Student: The target is a DUF309 domain-containing protein from Aquificota, possibly just one domain of it, and the binder is a nanobody.

Target: MRFVDVRNLIGKAFCDYLLTGDINFRNLYLSVEVPKEFENYKRERVTFYETFISGYKNFIPAKGCKEVVLLARVLNNKGYYFEAHEVVEKFWLRCDCPEKKLLQAVIQTAIANMHLENRNLKSYSRMKELALENLKPYRGVICTVEVENLKEELRKERGFLKF

Starting binder: QVQLVESGGGSVQAGGSLRLSCAASGVTGSIDVMGWFRQAPGKQREFVAAIDWDVGFTYYADSVKGRFTITRDNAKNTMYLQMDSLKPEDTAVYYCNALITDVNGVKYEYWGQGTQVTVSS

Backbone model:
């Protein structure tokens, strides 16, 4: 079991719990056995997930784009970029809605932060370009996103991005 | 170039079954998720089912839950939709959809051209 296998399993289960409230997802990331070299990573992530759930339980299950983006914003601002992109992506995947391209831009913003964290500046810049393109048809505040502020954020040359 | 090719569409009587396939070719990075959407004449396209490619979590629209089963074959970059207990309301063009990360870590959405499913009374 590689590091990415652990991150994806526990992070994706956590995000499915945020969207559904289904205890089976929470039990999955609590109980999964991981290789010894990843036990500290799992412990840190699970501790954060349980604290986050306790603090945001009134938003779980997250049924609409506003709730999903609010949870994702908190995750992103705390440096949990994988979970931030994943929770929006799981919602976006099932969304047949006018804000679908806006949600894609939010996902791309979180992915840009993942690339910056890994020092991949080319991919960081590419994701920002794609996000700006997806935002073009939108104005004002949509799904709690202040669109013009996000466009301005994405035009920054460096630094972790907020939405 | 990534291409998604659907197959297995056709005509069937109500209560019958069909199995759709979607093969992804030209993938140089990794498939993140694959899924099915459908569009009936005069209606908006709607989500049907999806499968997470590495962990295997599945997602279904309420209208198909219990009747449709999505599966994957990671080795063949192919997903399947087993459609049982088909109803006339399932008549639509079914589109394969995928999120695929390229070798540079950039994620792109891809669509197939669609396959017709027709369910007669």
């Amino acid at each position: 079991m590689r590091f990415v296998d652990v991150r994806n399993l526990i992070g994706k289960a956590f995000c499915d719990y945020l969207l559904t409230g289904d205890i089976n997802f929470r039990n999955l990331y609590l109980s999964v056995e991981v290789p010894k070299e990843f036990e500290n990573y799992k412990r840190e992530r699970v501790t954060f997930y349980e604290t986050f759930i306790s603090g945001y339980k009134n938003f779980i299950p997250a049924k609409g784009c506003k709730e999903v983006v609010l949870l994702a914003r908190v995750l992103n601002n705390k440096g949990y970029y994988f979970e931030a992109h994943e929770v929006v992506e799981k919602f976006w995947l099932r969304c047949d809605c006018p804000e679908k391209k806006l949600l894609q831009a939010v996902i791309q913003t979180a992915i840009a932060n993942m690339h910056l964290e890994n020092r991949n500046l080319k991919s960081y810049s590419r994701m920002k370009e794609l996000a700006l393109e997806n935002l073009k048809p939108y104005r004002g505040v949509i799904c709690t996103v202040e669109v013009e502020n996000l466009k301005e954020e994405l035009r920054k040359e460096r630094g972790f991005l907020k939405f | 170039q990534v291409q998604l090719v659907e197959s297995g569409g056709g005509s069937v009587q109500a209560g019958g079954s069909l199995r759709l396939s979607c093969a992804a070719s030209g993938v140089t990075g990794s498939i993140d998720v694959m899924g099915w959407f459908r569009q009936a004449p005069g209606k908006q396209r709607e989500f049907v089912a999806a499968i997470d490619w590495d962990v295997g979590f599945t997602y279904y629209a309420d209208s198909v839950k219990g009747r449709f089963t999505i599966t994957r074959d990671n080795a063949k970059n192919t997903m399947y939709l087993q459609m049982d207990s088909l109803k006339p309301e399932d008549t639509a063009v079914y589109y394969c959809n995928a999120l695929i990360t390229d070798v540079n870590g950039v994620k792109y959405e891809y669509w197939g051209q669609g396959t017709q499913v027709t369910v007669s009374s």

Where does the nanobody sit?

Tutor: On a mostly helical surface. Its CDR2 loop meets the target around K12, F25 and L28, while CDR3 reaches from the target's E89 and W92 to H115 and M127. Numbering is sequential along each chain, not an antibody scheme. Every structure and outcome here is a model's prediction, untested by experiment.

Student: For the first round, are the binder swaps F57K, V106K and E109W together bad news for binding?

Tutor: Yes, predicted binding is far worse, with no reliable pose. Originally, F57 in CDR2 lies against the target's K12, A13, F25 and L28. In CDR3, V106 touches the target's R126 and M127, and E109 its W92. Lysines may suit these partly greasy, partly positive patches poorly, but no single swap can be blamed.

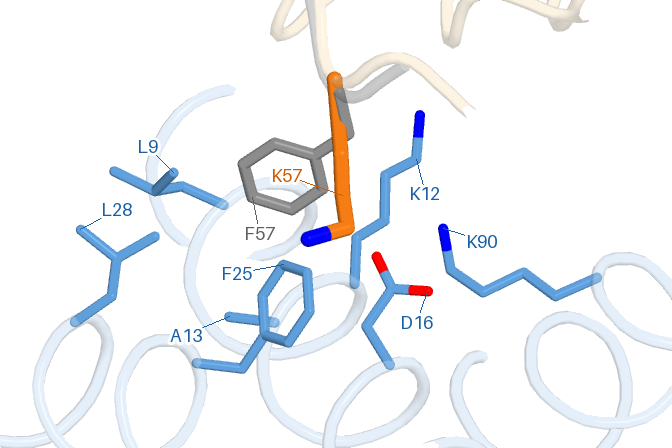
F57K, laid onto the earlier pose near target K12, F25 and L28, with the old side chain gray, the new orange and target residues blue. Dashes in these pictures mark polar contacts in a single prediction; the description keeps to bonds found in a majority of the models.

Student: Does the F57I variant lose affinity?

Tutor: Yes, predicted affinity drops sharply, and the model cannot place the binder confidently. Isoleucine is hydrophobic too, so the patch around the target's F25 and L28 probably needs a broad, flat ring.

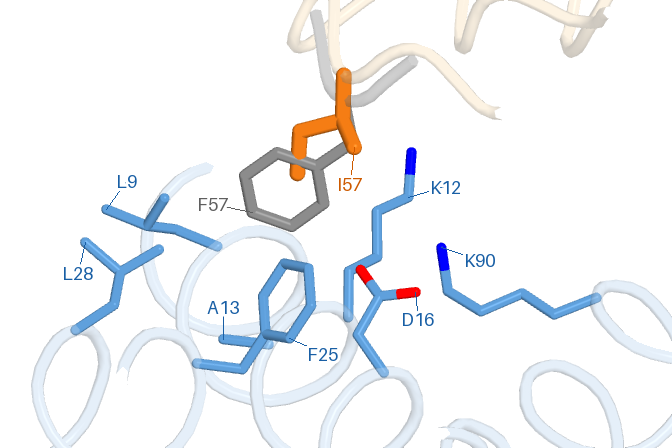
F57I beside target K12, A13, F25 and L28.

Student: Is F57W harmful or helpful to the complex?

Tutor: Helpful, the model says. Tryptophan keeps the phenylalanine's partners and also reaches the target's L9, which binder V55 gives up. The larger ring plausibly covers this hydrophobic patch more fully. This becomes the best design so far.

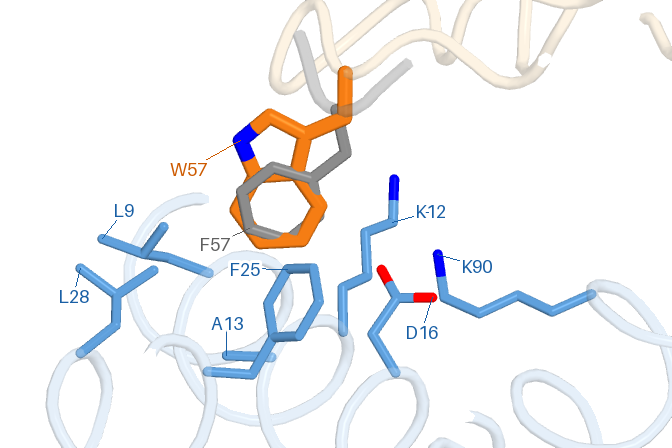
F57W beside target L9, K12, F25 and L28.

Student: Does V106Q improve on that, or is it a liability?

Tutor: It's a large predicted liability. Valine rests against the target's S123, R126 and M127; glutamine trades S123 for L130. Although binder E109 gains a salt bridge to target K100, a polar amide may be a poor partner for methionine and leucine.

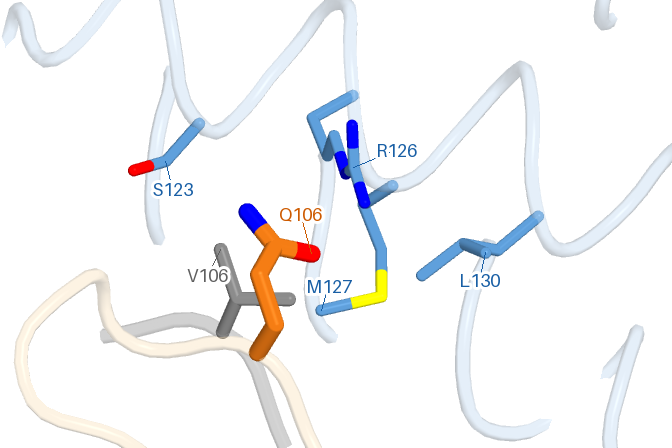
V106Q beside target S123, R126, M127 and L130.

Student: Would E109L hurt the binder's grip?

Tutor: Yes, it is expected to weaken it severely, leaving no dependable pose. Glutamate lies against the target's W92, which might seem to invite leucine. Its charge may matter, though, with the target's K100 nearby.

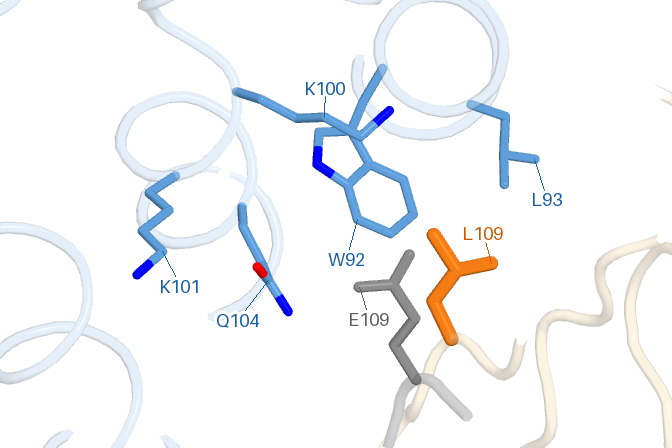
E109L near target W92, K100 and Q104.

Student: Would W57F, V106L and E109L together disrupt binding?

Tutor: Yes, modelled binding is badly disrupted, and no convincing arrangement emerges. The set gives up the tryptophan that reaches target L9 and repeats E109L, which is damaging alone, so it says little about leucine at 106.

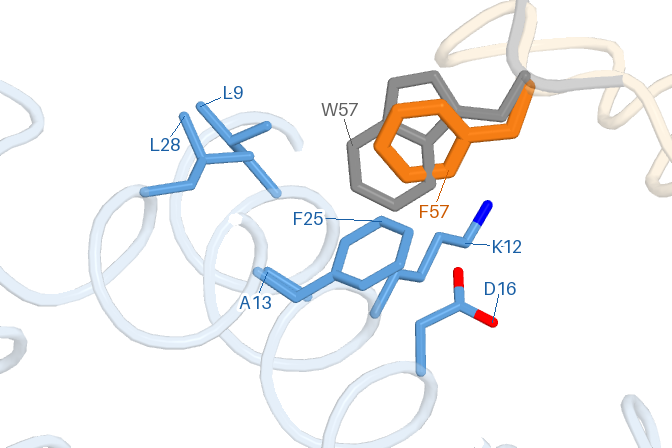
W57F, laid onto the earlier pose near target L9, F25 and L28.

Student: Is combining D54S, N97F and V106M bad news?

Tutor: No, it's good news for predicted binding. In CDR3, N97 only grazes the target's L93, whereas phenylalanine settles against W92 and L93. Methionine at 106 keeps valine's partners. In CDR2, serine gives up aspartate's hydrogen bond to target N8 and salt bridge to K12, but removes a negative charge near target D5. Binder V55 also regains target L9, and E109 hydrogen-bonds to target Q104. The credit can't be divided, and all three swaps join the best design so far.

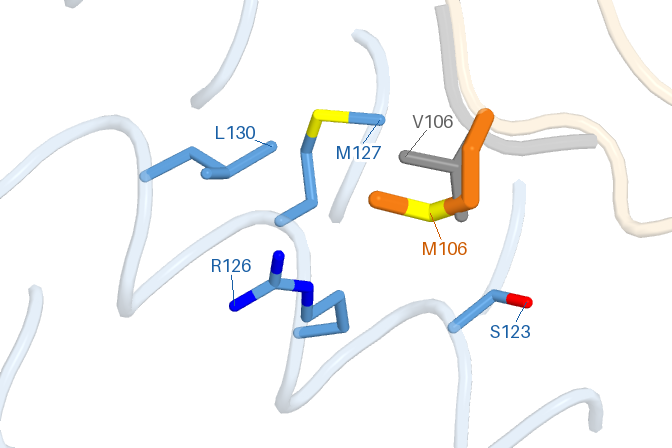
V106M beside target S123, R126, M127 and L130.

Student: Does the W57I variant of that design lose affinity?

Tutor: Yes, a great deal in the prediction, and its placement becomes uncertain. Tryptophan spreads across the target's K12, A13, D16, F25 and L28, a span that compact, branched isoleucine probably cannot cover.

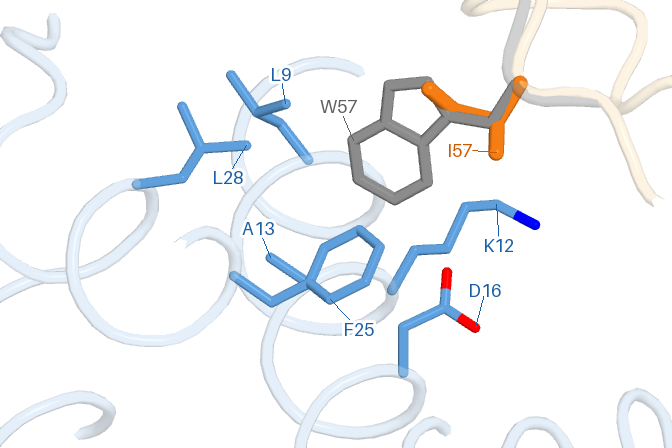
W57I, laid onto the earlier pose near target K12, F25 and L28.

Student: Is V33W harmful or helpful?

Tutor: Helpful, by the model's estimate. This CDR1 valine only brushes the target's L93. Tryptophan presses against K90 and L93 and hydrogen-bonds to E89, apparently filling spare room with a ring that also carries a donor. Binder K107 loses its hydrogen bond to target H85, yet W33 enters the best design so far.

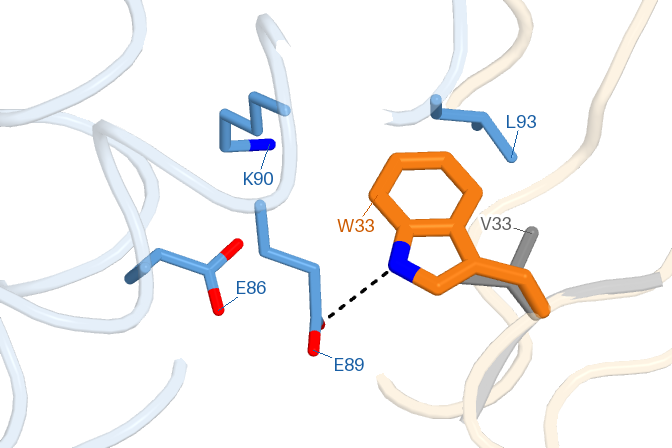
V33W beside target E89, K90 and L93.

Student: Does M106F improve binding, or is it a liability?

Tutor: It's a liability, with plainly weaker predicted binding. Both side chains touch the target's S123, R126 and M127, so the contacts don't explain it. Perhaps a rigid ring fits less comfortably than flexible methionine.

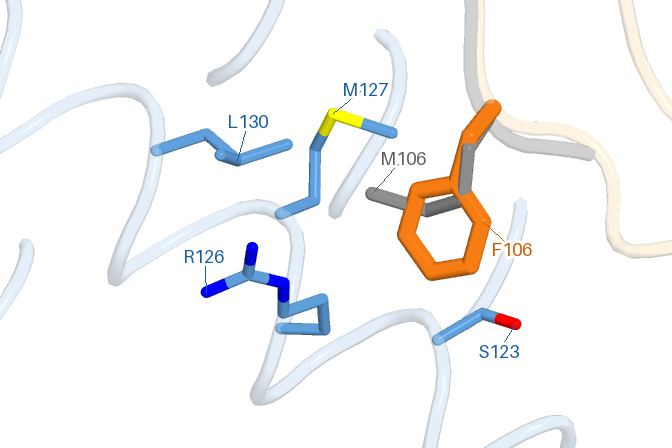
M106F beside target S123, R126 and M127.

Student: Would F97L, N104L and G105L, all in CDR3, hurt the grip?

Tutor: Yes, the computed grip is much weaker. Leucine at 97 leaves the target's W92 and scarcely reaches L93. Position 104 loses its backbone hydrogen bond to target S123, and 105 exchanges its backbone bond to H115 for side-chain contact. Framework residue F47 also lets go of target L93 and D96, and E109 of Q104. The losses are too widespread to pin on one swap.

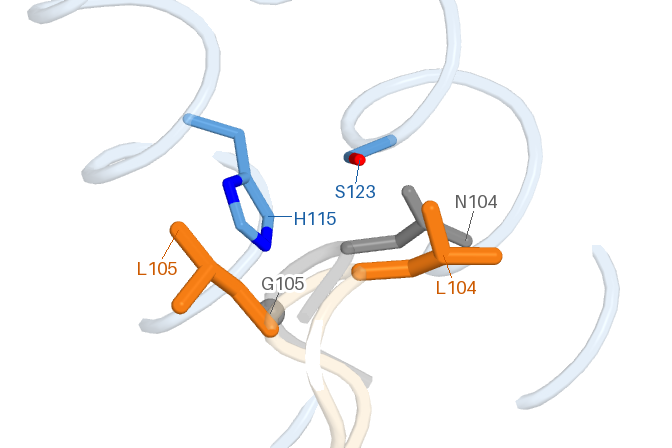
G105L and N104L beside target H115 and S123.

Student: Would L99H, G105E and E109K disrupt binding?

Tutor: Yes, heavily in the model, which finds no trustworthy pose. Binder L99 normally nestles against the target's E89 and W92, G105 bonds to H115 through its backbone, and E109 meets W92 and Q104. Reversing the charge at 109, near target lysines, is one suspect among these swaps.

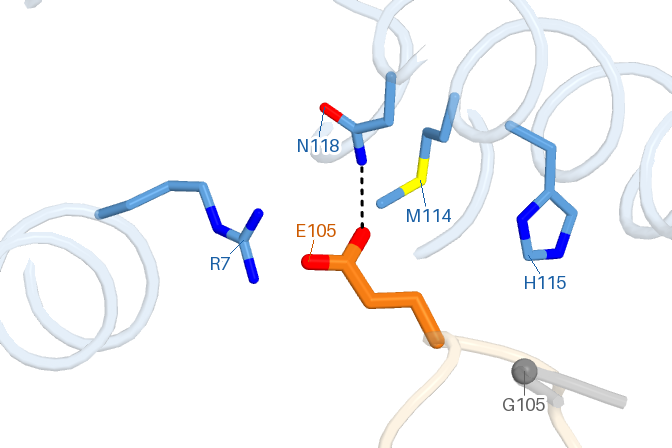
G105E near target M114, H115 and N118.

Student: Is N104V bad news?

Tutor: No, neither good nor bad in the prediction. The hydrogen bond to target S123 comes from the backbone, and valine keeps it. Binder K107 and Y108 gain hydrogen bonds to target H85 and R126 without clear benefit, so N104 stays.

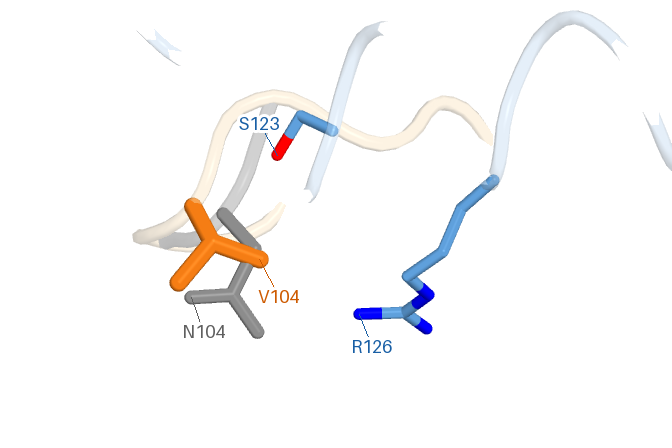
N104V beside target S123 and R126.

Student: Does the W33Y variant lose affinity?

Tutor: No, predicted affinity is preserved. Tyrosine still touches the target's L93, lies against E89, and hydrogen-bonds to E86 and K90 instead of E89. Either aromatic ring with a polar group seems to serve. The best design so far keeps W33.

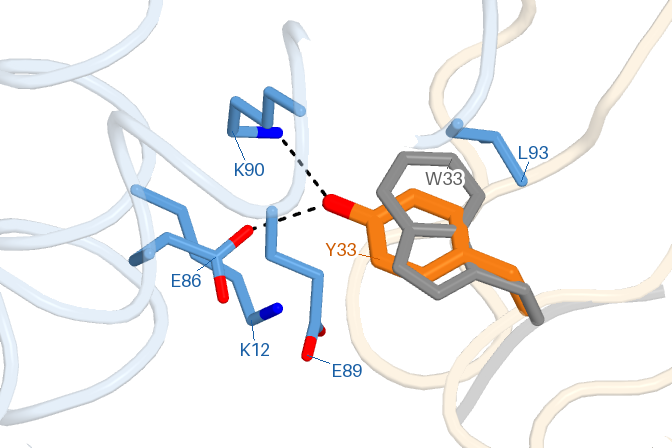
W33Y beside target E86, E89, K90 and L93.

Student: Is W57Y harmful or helpful?

Tutor: Very harmful, according to the model. Tyrosine keeps the target's K12, A13, F25 and L28 but misses L9, and binder F47 loses its backbone bond to target D96. The smaller ring probably covers less, and its hydroxyl may be unwelcome in this greasy patch.

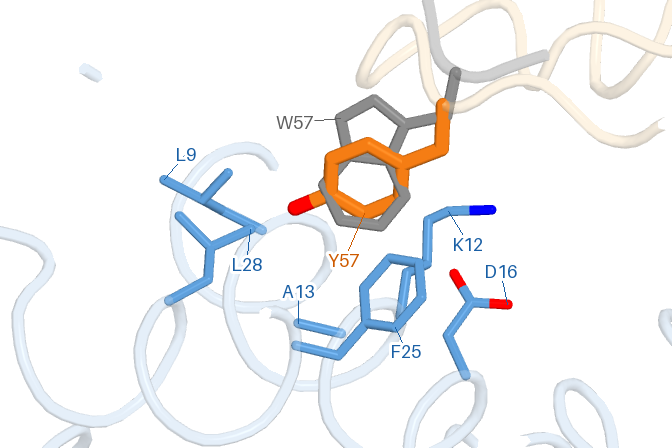
W57Y beside target L9, K12, F25 and L28.

Student: Do S54D, W57F and M106I together improve binding, or are they a liability?

Tutor: A large liability, as computed. Aspartate restores the hydrogen bond to target N8 and the salt bridge to K12, and isoleucine keeps methionine's partners, but phenylalanine loses target L9 and A13. That fits the earlier preference for tryptophan, though this round doesn't isolate it.

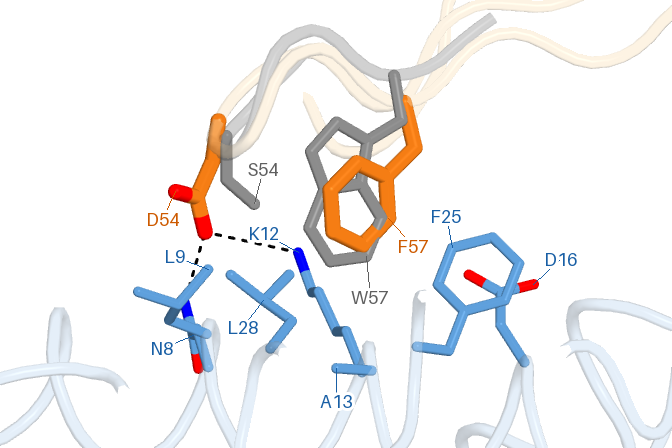
W57F and S54D beside target N8, L9, K12 and F25.

Student: Would G105Y hurt the grip?

Tutor: No, predicted binding holds steady. Tyrosine retains the backbone hydrogen bond to target H115 and adds side-chain contact there. The position evidently has room for bulk without rewarding it, and G105 stays.

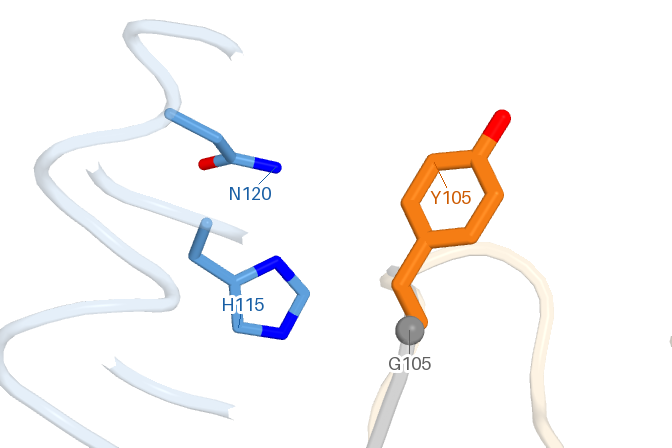
G105Y beside target H115 and N120.

Student: Which design comes out best overall?

Tutor: The one carrying V33W, D54S, F57W, N97F and V106M. Its predicted binding is far better than the starting binder's, and its interface is modelled with confidence.

Final binder: QVQLVESGGGSVQAGGSLRLSCAASGVTGSIDWMGWFRQAPGKQREFVAAIDWSVGWTYYADSVKGRFTITRDNAKNTMYLQMDSLKPEDTAVYYCFALITDVNGMKYEYWGQGTQVTVSS

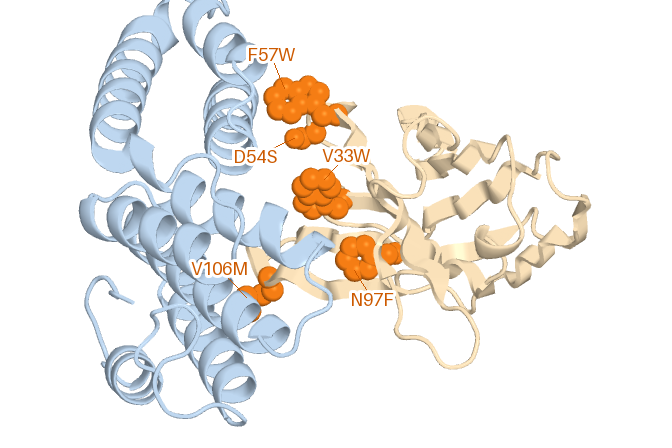
The whole final complex, with the target pale blue, the binder pale orange and side chains that differ from the start as orange spheres.

Student: So what does this target want from a binder?

Tutor: The predictions favor large aromatic side chains on its hydrophobic patches. Binder position 57 does best with tryptophan, spanning the target's L9, K12, A13, F25 and L28. Position 33 suits tryptophan or tyrosine, which cover target L93 while bonding to charged neighbors. F97 on target W92 and L93, M106 against target M127, and S54 are favored as a set.

Around these, the modelled interface keeps binder F47 on target L93 and R94, L99 and E109 on W92, and Y59 hydrogen-bonded to D16 and K90. Salt bridges join binder D52 to target K12 and binder K107 to target E89. Of these supporting positions, only 109 is swapped alone, and glutamate is preferred. Positions 104 and 105 bond through their backbones and tolerate valine and tyrosine, respectively.

The predictions argue against isoleucine or tyrosine at 57, glutamine or phenylalanine at 106, and leucine at 109. Hydrophobicity alone is not enough: each side chain apparently needs the shape and polarity of its own patch.